The target is a DUF4252 domain-containing protein from Fluviicola.

Target sequence: MKILIFVLIAFSSLTAYSQLDRKSIYNALASESKETVQKQLDELQKLKESSEVKAFKGALTMKAAQFEKTAKDKLALFNSGKKVLETEIKSNDENVEYRFLRLLIQENAPKQLKYDGNITEDAASIMIGYGKLKESTKTALETYAKKSASLKELF

Starting binder: GEAEREKRLKELRILIEALEKALRGDEDFEVVAAIAAALSGPGVVTPFVSFIKRRRGSKDGNYSFIRAIIEVLRREMERLEKQ

Predicted structure:
């Protein structure tokens, strides 16, 4: 009895580390705090690698680029995150949440980065696949849509 | 299952055809909205129906976005056909 309870508690702790906290991730994506974004990158680093973990790391890495001091470091970090997210989208082209992540970044990226080529495509995918999204993602999407040029008319 | 997959393929084909007709002027976007509502249920359809309704009576709407919608639906059909 006591040994089994201890194992369940320990297993629950490991299970908690293996779960994505979407609410916190989307709060970080909406945040202007370097500390908030870095905390979520650190939490994602602790999780077992998966397509979802990679996609969220890619998006948060591109978000974090704004906190770098030099243009060289901003670009290096941005390109690193972009490569990761684009790889996961290419391998999972049906995944609506990854397209929402890309749309979030592309609509807010500095124009000089020219990372804005998929907004129409991704907005259409998001609209059609809205019902497939997890509830926490729907909440983040509805909040963001209020200020989104491409999603504002749709939601 | 197989029956559910075949039903979804048929539904997607009907909706794509209606959208293509509307782009050519052969069908009203109001009819497209009714077809979408009938096929998808209220929870999934709301953003799509709202967008289509805003285009009713307009021949010069944003057709690039509607073409993007058709491409999303075609990709879903292709995925289902390969299952």
């Amino acid at each position: 009895m006591k040994i089994l309870i201890f194992v369940l508690i320990a297993f629950s702790s490991l299970t908690a580390y293996s779960q994505l906290d979407r609410k916190s991730i989307y709060n970080a994506l909406a945040s202007e705090s370097k500390e908030t974004v870095q905390k979520q990158l650190d939490e994602l680093q602790k999780l077992k690698e998966s397509s979802e973990v990679k996609a969220f790391k890619g998006a948060l890495t591109m978000k974090a680029a704004q906190f770098e001091k030099t243009a060289k470091d901003k670009l290096a970090l941005f390109n690193s995150g972009k490569k990761v997210l684009e790889t996961e989208i290419k391998s999972n082209d049906e995944n609506v949440e990854y397209r929402f992540l890309r749309l979030l970044i592309q609509e807010n990226a500095p124009k000089q980065l020219k990372y804005d080529g998929n907004i129409t495509e991704d907005a259409a995918s998001i609209m059609i696949g809205y019902g497939k999204l997890k509830e926490s993602t729907k909440t983040a999407l509805e909040t963001y849509a209020k200020k989104s040029a491409s999603l504002k008319e749709l939601f | 299952g197989e029956a559910e997959r075949e039903k979804r393929l048929k539904e997607l084909r009907i909706l794509i055809e209606a959208l293509e007709k509307a782009l050519r002027g052969d069908e009203d976007f109001e009819v497209v909205a009714a077809i979408a509502a009938a096929l998808s249920g209220p929870g999934v359809v709301t953003p799509f129906v709202s967008f289509i309704k805003r285009r009713r009576g307009s021949k010069d709407g944003n057709y690039s976005f509607i073409r993007a919608i058709i491409e999303v639906l075609r990709r879903e059909m292709e995925r289902l056909e390969k299952q």

Every structure and binding outcome here is computed, not measured.

## Candidate 1

Problem: Does Phe51Ile/Arg54Leu/Glu76Asp weaken the interaction? The binder's Phe51 (helix 3), Arg54 (a loop) and Glu76 (helix 4) meet the target's Leu154, Glu153 backbone and Lys132, respectively.

Solution: No, predicted binding is essentially unaffected, and the starting design stays. All three contacts go, but binder Leu54 and Ser50 now reach target Leu154, which may compensate.

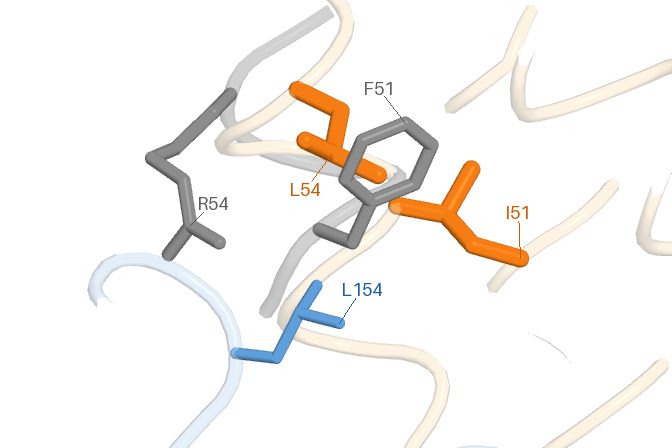
Arg54Leu and Phe51Ile near target Leu154, with old side chains gray, new ones orange and target residues blue. Here and below, any dashes link polar atoms that lie close in one sampled model; the text follows the consensus of the predictions, so the two can differ.

## Candidate 2

Problem: What does Val44Leu/Arg54Lys/Glu76Ile do to affinity? Val44, in helix 3, grazes target Ile128, while Arg54 hydrogen-bonds to target Glu153 and Glu76 pairs with target Lys132.

Solution: It lowers predicted affinity. Leu44 rests against Ile128 and Lys54 keeps the hydrogen bond. The salt bridge disappears, but candidate 1 tolerates that, so the contacts leave the drop unexplained.

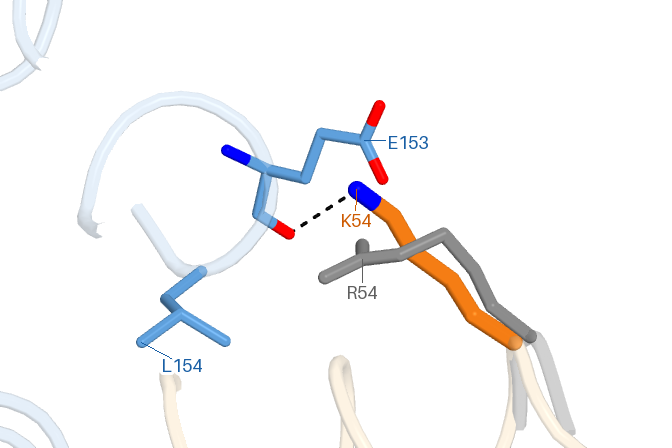
Arg54Lys beside target Glu153 and Leu154.

## Candidate 3

Problem: Does Phe48Tyr/Phe65Leu/Val72Ala damage binding? Phe48, in helix 3, touches target Met127. From helix 4, Phe65 covers target Ala123, Ala124, Met127 and Leu154, and Val72 covers target Ala124, Ser125 and Ile128.

Solution: It does; modelled binding suffers. Tyr48 keeps Met127, but Leu65 loses Ala123 and Leu154, and Ala72 hardly reaches the target. The smaller side chains probably leave this hydrophobic patch underfilled.

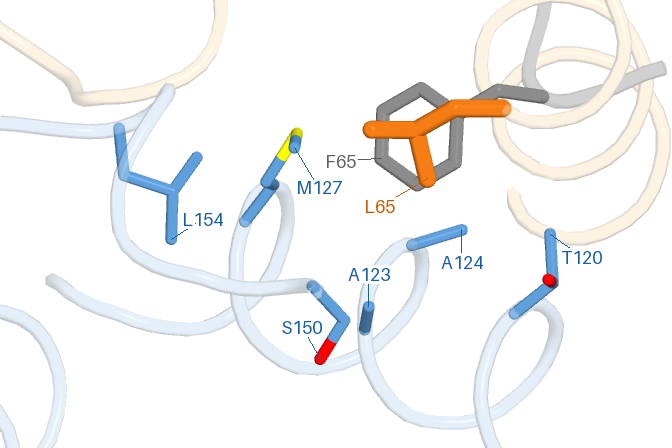
Phe65Leu among target Ala123, Ala124, Met127 and Leu154.

## Candidate 4

Problem: If only improvements make the budget, does Val72Thr/Glu76Gly qualify? Val72 sits on target Ala124, Ser125 and Ile128, and Glu76 pairs with target Lys132.

Solution: It doesn't; predicted binding is flat. Threonine, shaped much like valine, retains Ser125 and Ile128. Gly76 has no lasting contact, again suggesting that the salt bridge is dispensable.

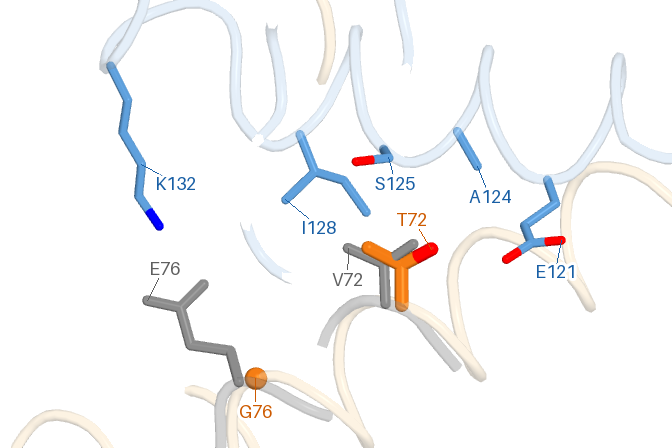
Val72Thr and Glu76Gly near target Ser125, Ile128 and Lys132.

## Candidate 5

Problem: Would Phe51Tyr/Glu71Lys strengthen binding? Phe51 leans on target Leu154, while Glu71, in helix 4, has no stable partner.

Solution: Yes, predicted binding gets much stronger, making this the best design so far. Tyr51 spans target Met127 and Leu154, and Lys71 forms a salt bridge with target Glu121. Broader packing and a complementary charge could both contribute.

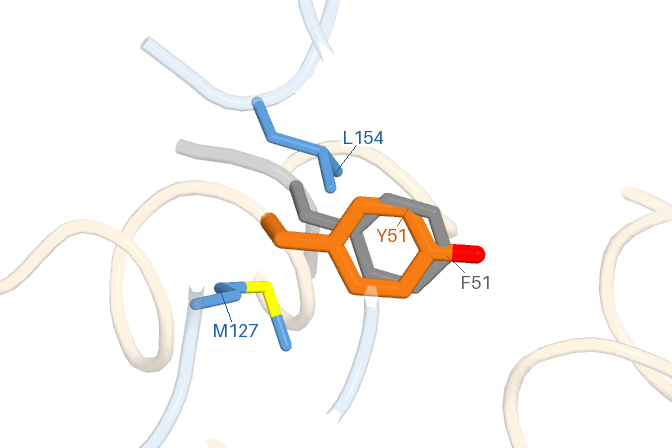
Phe51Tyr beside target Met127 and Leu154.

## Candidate 6

Problem: Does Pro47Ala/Arg55Thr weaken the interaction? Pro47, in helix 3, nestles against target Tyr130 and Phe155; the binder's loop residue Arg55 currently has no firm contact.

Solution: Yes, the predicted interaction is far weaker. Ala47 only brushes target Leu154, Thr55 stays unengaged, and binder Tyr51 loses target Met127. Proline's rigid ring may help seat the helix.

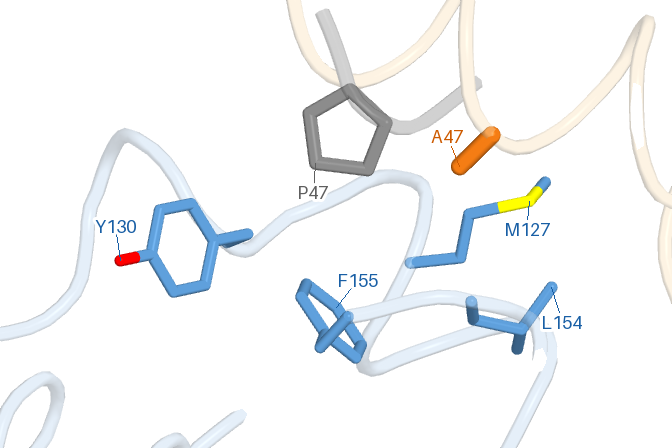
Pro47Ala near target Tyr130, Leu154 and Phe155.

## Candidate 7

Problem: How does Phe65Gln/Arg75Trp affect affinity? Phe65 fills the patch around target Met127. Arg75, in helix 4, pairs with target Glu121 but lies near the target's like-charged Arg99.

Solution: Computed affinity falls. Gln65 keeps Met127 and hydrogen-bonds to the target's Thr120 backbone but sheds its other packing, while Trp75 touches Glu121 without a salt bridge. Either loss could be responsible.

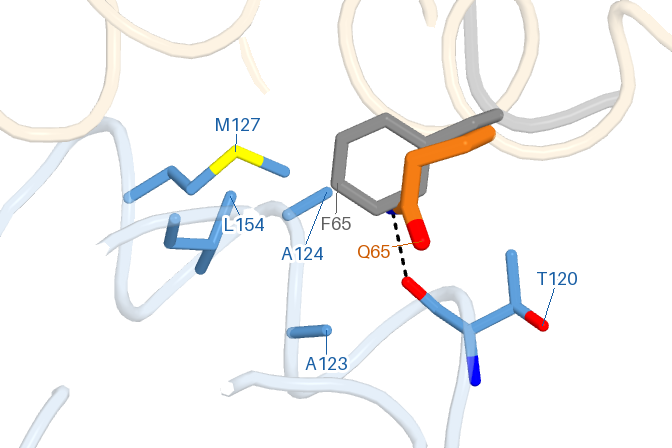
Phe65Gln among target Thr120, Ala124, Met127 and Leu154.

## Candidate 8

Problem: Is Phe48Leu/Lys71Asp damaging to binding? Phe48 contacts target Met127, and Lys71 pairs with target Glu121.

Solution: It is; predicted binding suffers. Leu48 touches target Met127 and Ile128, but Asp71 disengages. Reversing the charge beside an acidic partner is the likelier cause, though it isn't tested alone.

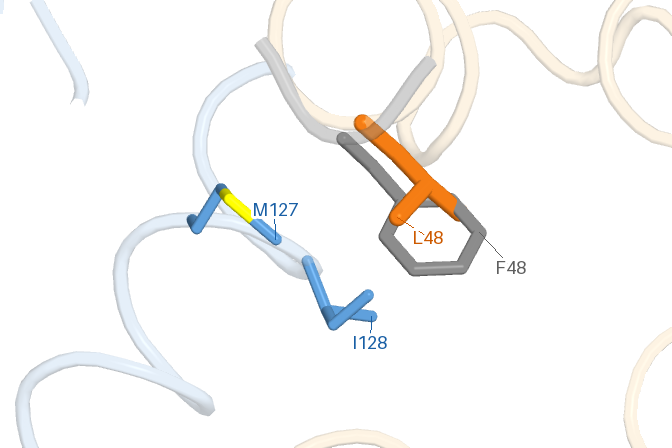
Phe48Leu beside target Met127 and Ile128.

## Candidate 9

Problem: Does Ala36Leu/Val45Ser/Ser64Lys qualify as an improvement? Ala36 (helix 2) and Val45 (helix 3) lack stable target contacts, and Ser64 (helix 4) skims target Thr120.

Solution: It qualifies; predicted binding goes up, and this becomes the best design so far. The longer Lys64 lies against Thr120. Leu36 and Ser45 remain unengaged, yet binder Val44 gains target Ile128, and Pro47 shifts from target Tyr130 to Met127 and Leu154. This repacking may contribute too.

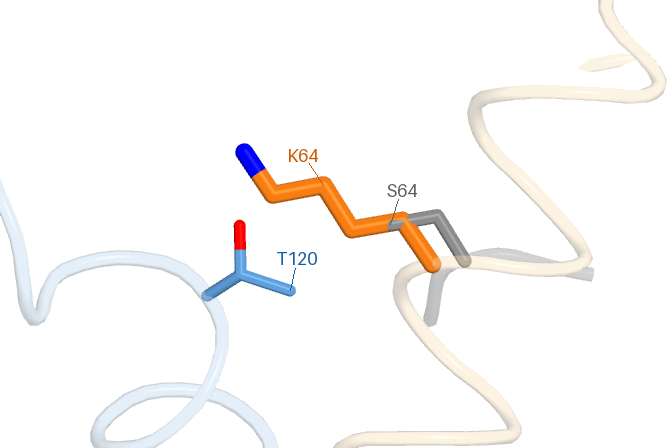
Ser64Lys beside target Thr120.

## Candidate 10

Problem: Would the binder hold tighter with Val44Trp/Arg55His/Arg79Tyr? Val44 touches target Ile128, Arg55 now pairs with target Glu153, and Arg79 (helix 4) pairs with target Asp93 while touching Glu94.

Solution: No, modelled binding weakens sharply. Trp44 still meets Ile128, but His55 and Tyr79 form neither salt bridge. These acidic spots probably prefer positive partners, though tryptophan's bulk may also hurt.

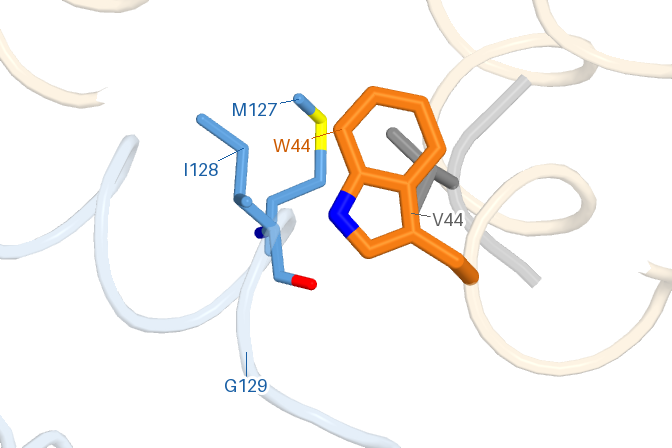
Val44Trp near target Met127, Ile128 and Gly129.

## Candidate 11

Problem: Does Phe48His/Lys82Ala loosen the interaction? Phe48 now only grazes target Met127, and Lys82, in helix 4, has no lasting contact.

Solution: Yes, the predicted interaction weakens greatly. His48 just brushes target Leu154, Ala82 stays unengaged, and binder Val44, Pro47 and Ser50 each lose a contact. Phenylalanine may support helix 3 in a way the more polar histidine cannot.

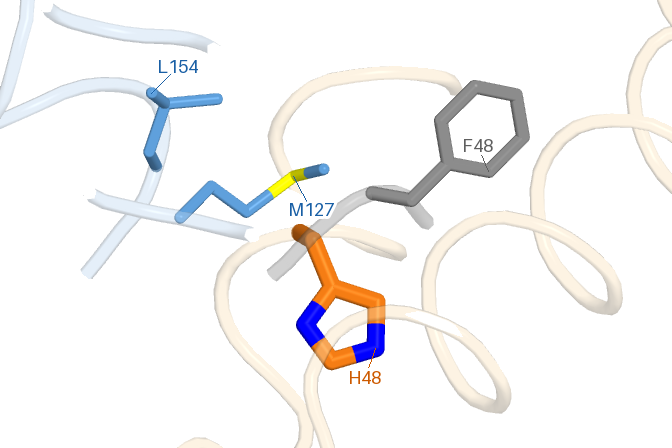
Phe48His near target Met127 and Leu154.

## Candidate 12

Problem: What happens to affinity with Ser50Arg/Phe65Met? Ser50, in helix 3, hydrogen-bonds to the target's Glu153 backbone; Phe65 covers target Thr120, Ala124, Met127 and Leu154.

Solution: Predicted affinity is about unchanged, so neither edit is kept. Arg50 finds no stable partner and Met65 loses Met127, but binder Tyr51 picks that contact up, perhaps compensating.

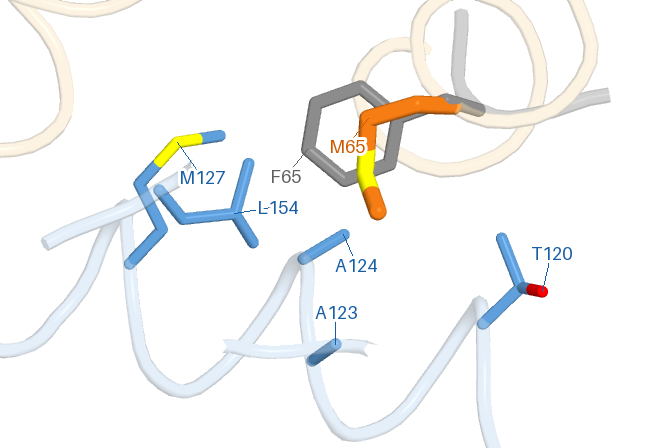
Phe65Met among target Thr120, Ala124, Met127 and Leu154.

## Candidate 13

Problem: Does Ser50Arg/Arg75His harm binding? Ser50 bonds to the target's Glu153 backbone, and Arg75 pairs with target Glu121 close to target Arg99.

Solution: It doesn't; predicted binding improves, giving a new best design so far. Arg50 now lies along Glu153 and hydrogen-bonds to the backbone of target Lys152 and Phe155. His75 hydrogen-bonds to target Asp93 and probably eases repulsion from Arg99. Given candidate 12, any benefit from Arg50 seems to depend on context.

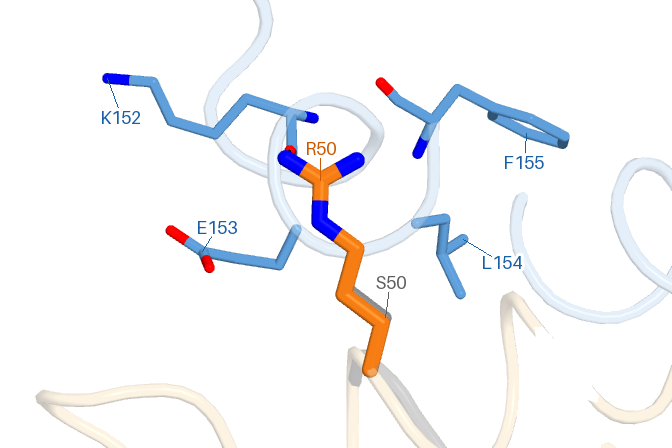
Ser50Arg beside target Lys152, Glu153, Leu154 and Phe155.

## Candidate 14

Problem: On a budget reserved for better binding, does Ile66Val/Ile69Leu make the cut? Both sit in helix 4, where Ile69 touches target Met127 and Ile66 has no firm target contact.

Solution: It doesn't; computed binding goes down. Leu69 adds target Ala124 and Ile128, while binder Val72 loses Ile128 and Val66 stays unengaged. The contacts offer no clear explanation.

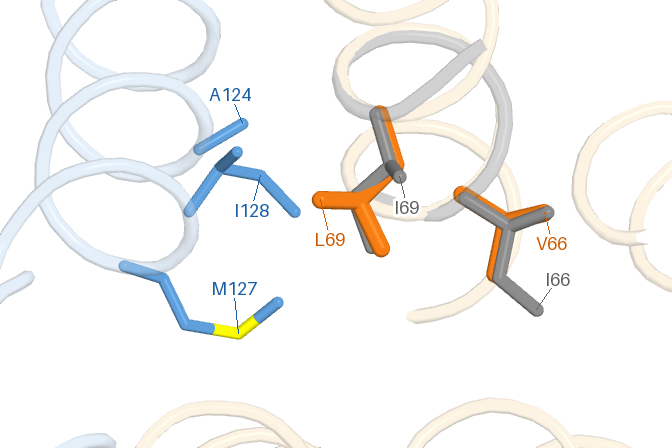
Ile69Leu and Ile66Val with target Ala124, Met127 and Ile128.

## Candidate 15

Problem: Would binding strengthen with Arg54Lys/Phe65Met? Arg54 rests on target Glu153, and Phe65 on target Ala124, Met127 and Leu154.

Solution: No, it is predicted to weaken greatly. Lys54 adds a hydrogen bond to the target's Lys152 backbone, but Met65 trades Met127 and Leu154 for target Thr120, and binder Phe48 also loses Met127. Methionine is tolerated in candidate 12, perhaps because neighbors there make up the packing.

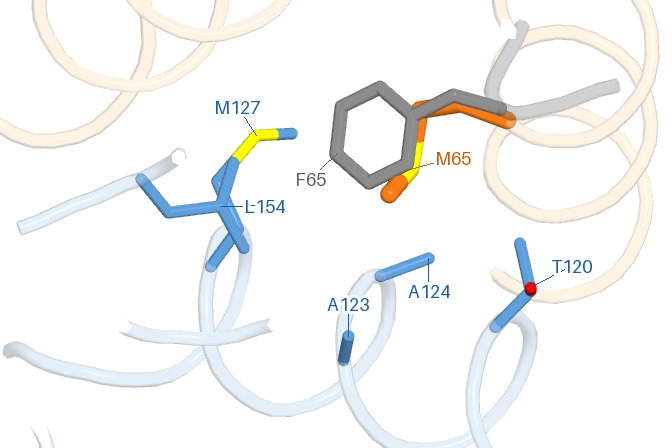
Phe65Met near target Thr120, Ala124, Met127 and Leu154.

## Candidate 16

Problem: Does Gly43Leu/Arg50Gln/Ile69Tyr weaken the interaction? Gly43, in helix 3, skims target Met127, Ile69 presses against it, and Arg50 bonds to the target's C-terminal backbone.

Solution: Yes, predicted binding is far weaker. The binder cannot be placed reliably, so its new contacts are unknown. Crowding by two larger side chains is one possibility.

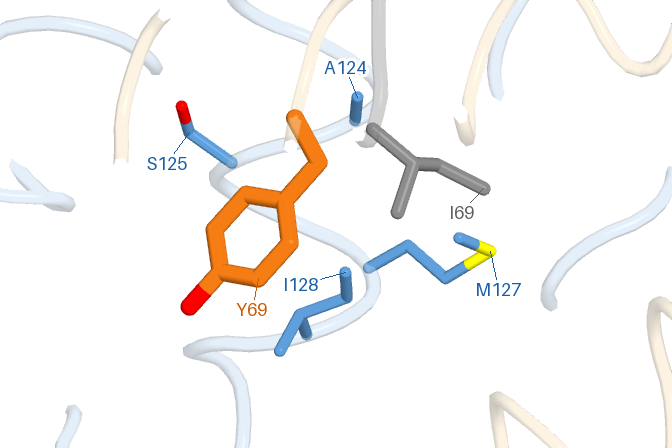
Ile69Tyr with target Ala124, Ser125, Met127 and Ile128.

## Candidate 17

Problem: What does Lys64Arg/Val72Ile/Leu73Lys do to affinity? Along helix 4, Lys64 touches target Thr120, while Val72 and Leu73 share target Ile128.

Solution: It lowers predicted affinity steeply, despite a salt bridge from Arg64 to target Glu153. Ile72 leaves Ile128, Lys73 scarcely reaches it, and binder Arg50 loses contacts. Uncovering the hydrophobic Ile128 plausibly contributes.

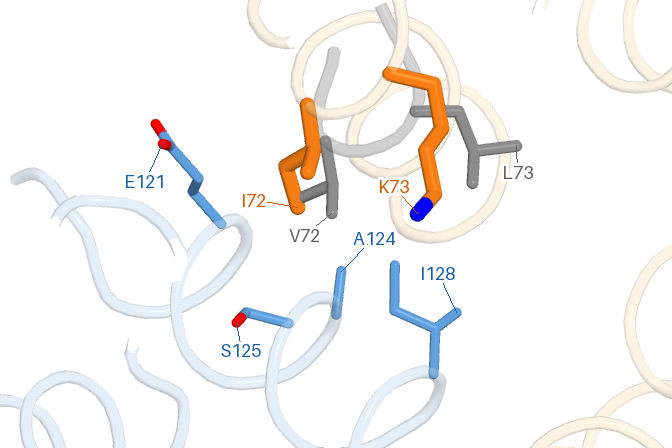
Val72Ile and Leu73Lys near target Glu121, Ala124, Ser125 and Ile128.

## What the predictions favor

The best design overall is candidate 13, which carries Ala36Leu/Val45Ser/Ser50Arg/Phe51Tyr/Ser64Lys/Glu71Lys/Arg75His. Its interface is confidently modelled, and its predicted binding far exceeds the starting design's.

Final binder: GEAEREKRLKELRILIEALEKALRGDEDFEVVAAILAALSGPGVSTPFVRYIKRRRGSKDGNYKFIRAIIKVLRHEMERLEKQ

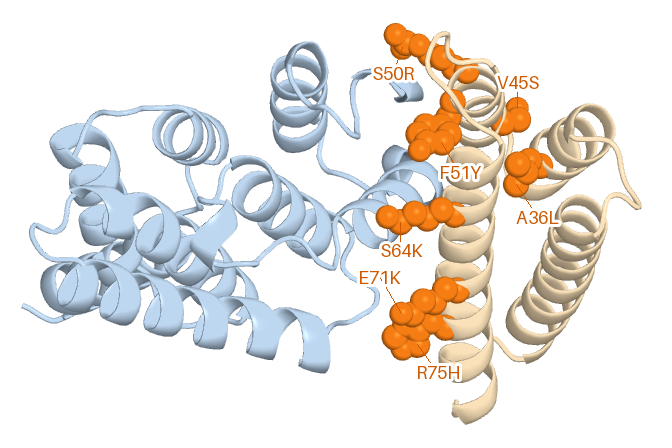
The final complex, with the target pale blue, the binder pale orange and side chains that differ from the start as orange spheres.

The predictions favor hydrophobic cover over the target's Ala124, Met127, Ile128 and Leu154. The binder supplies it with proline at 47, aromatic rings at 48, 51 and 65, and aliphatic side chains at 44, 69, 72 and 73.

Around that core, they favor complementary polar side chains: Lys71 for target Glu121, His75 and Arg79 for target Asp93, Lys64 against target Thr120, and Arg50 donating hydrogen bonds to the target's C-terminal backbone. The salt bridge from binder Glu76 appears optional.

Because the edits come in groups, each preference is an inference. With that caution, the predictions argue against shrinking the binder's core residues or making them much more polar, adding bulk at 43, 44 or 69, placing an acid at 71, or removing the positive charges at 55 and 79 together.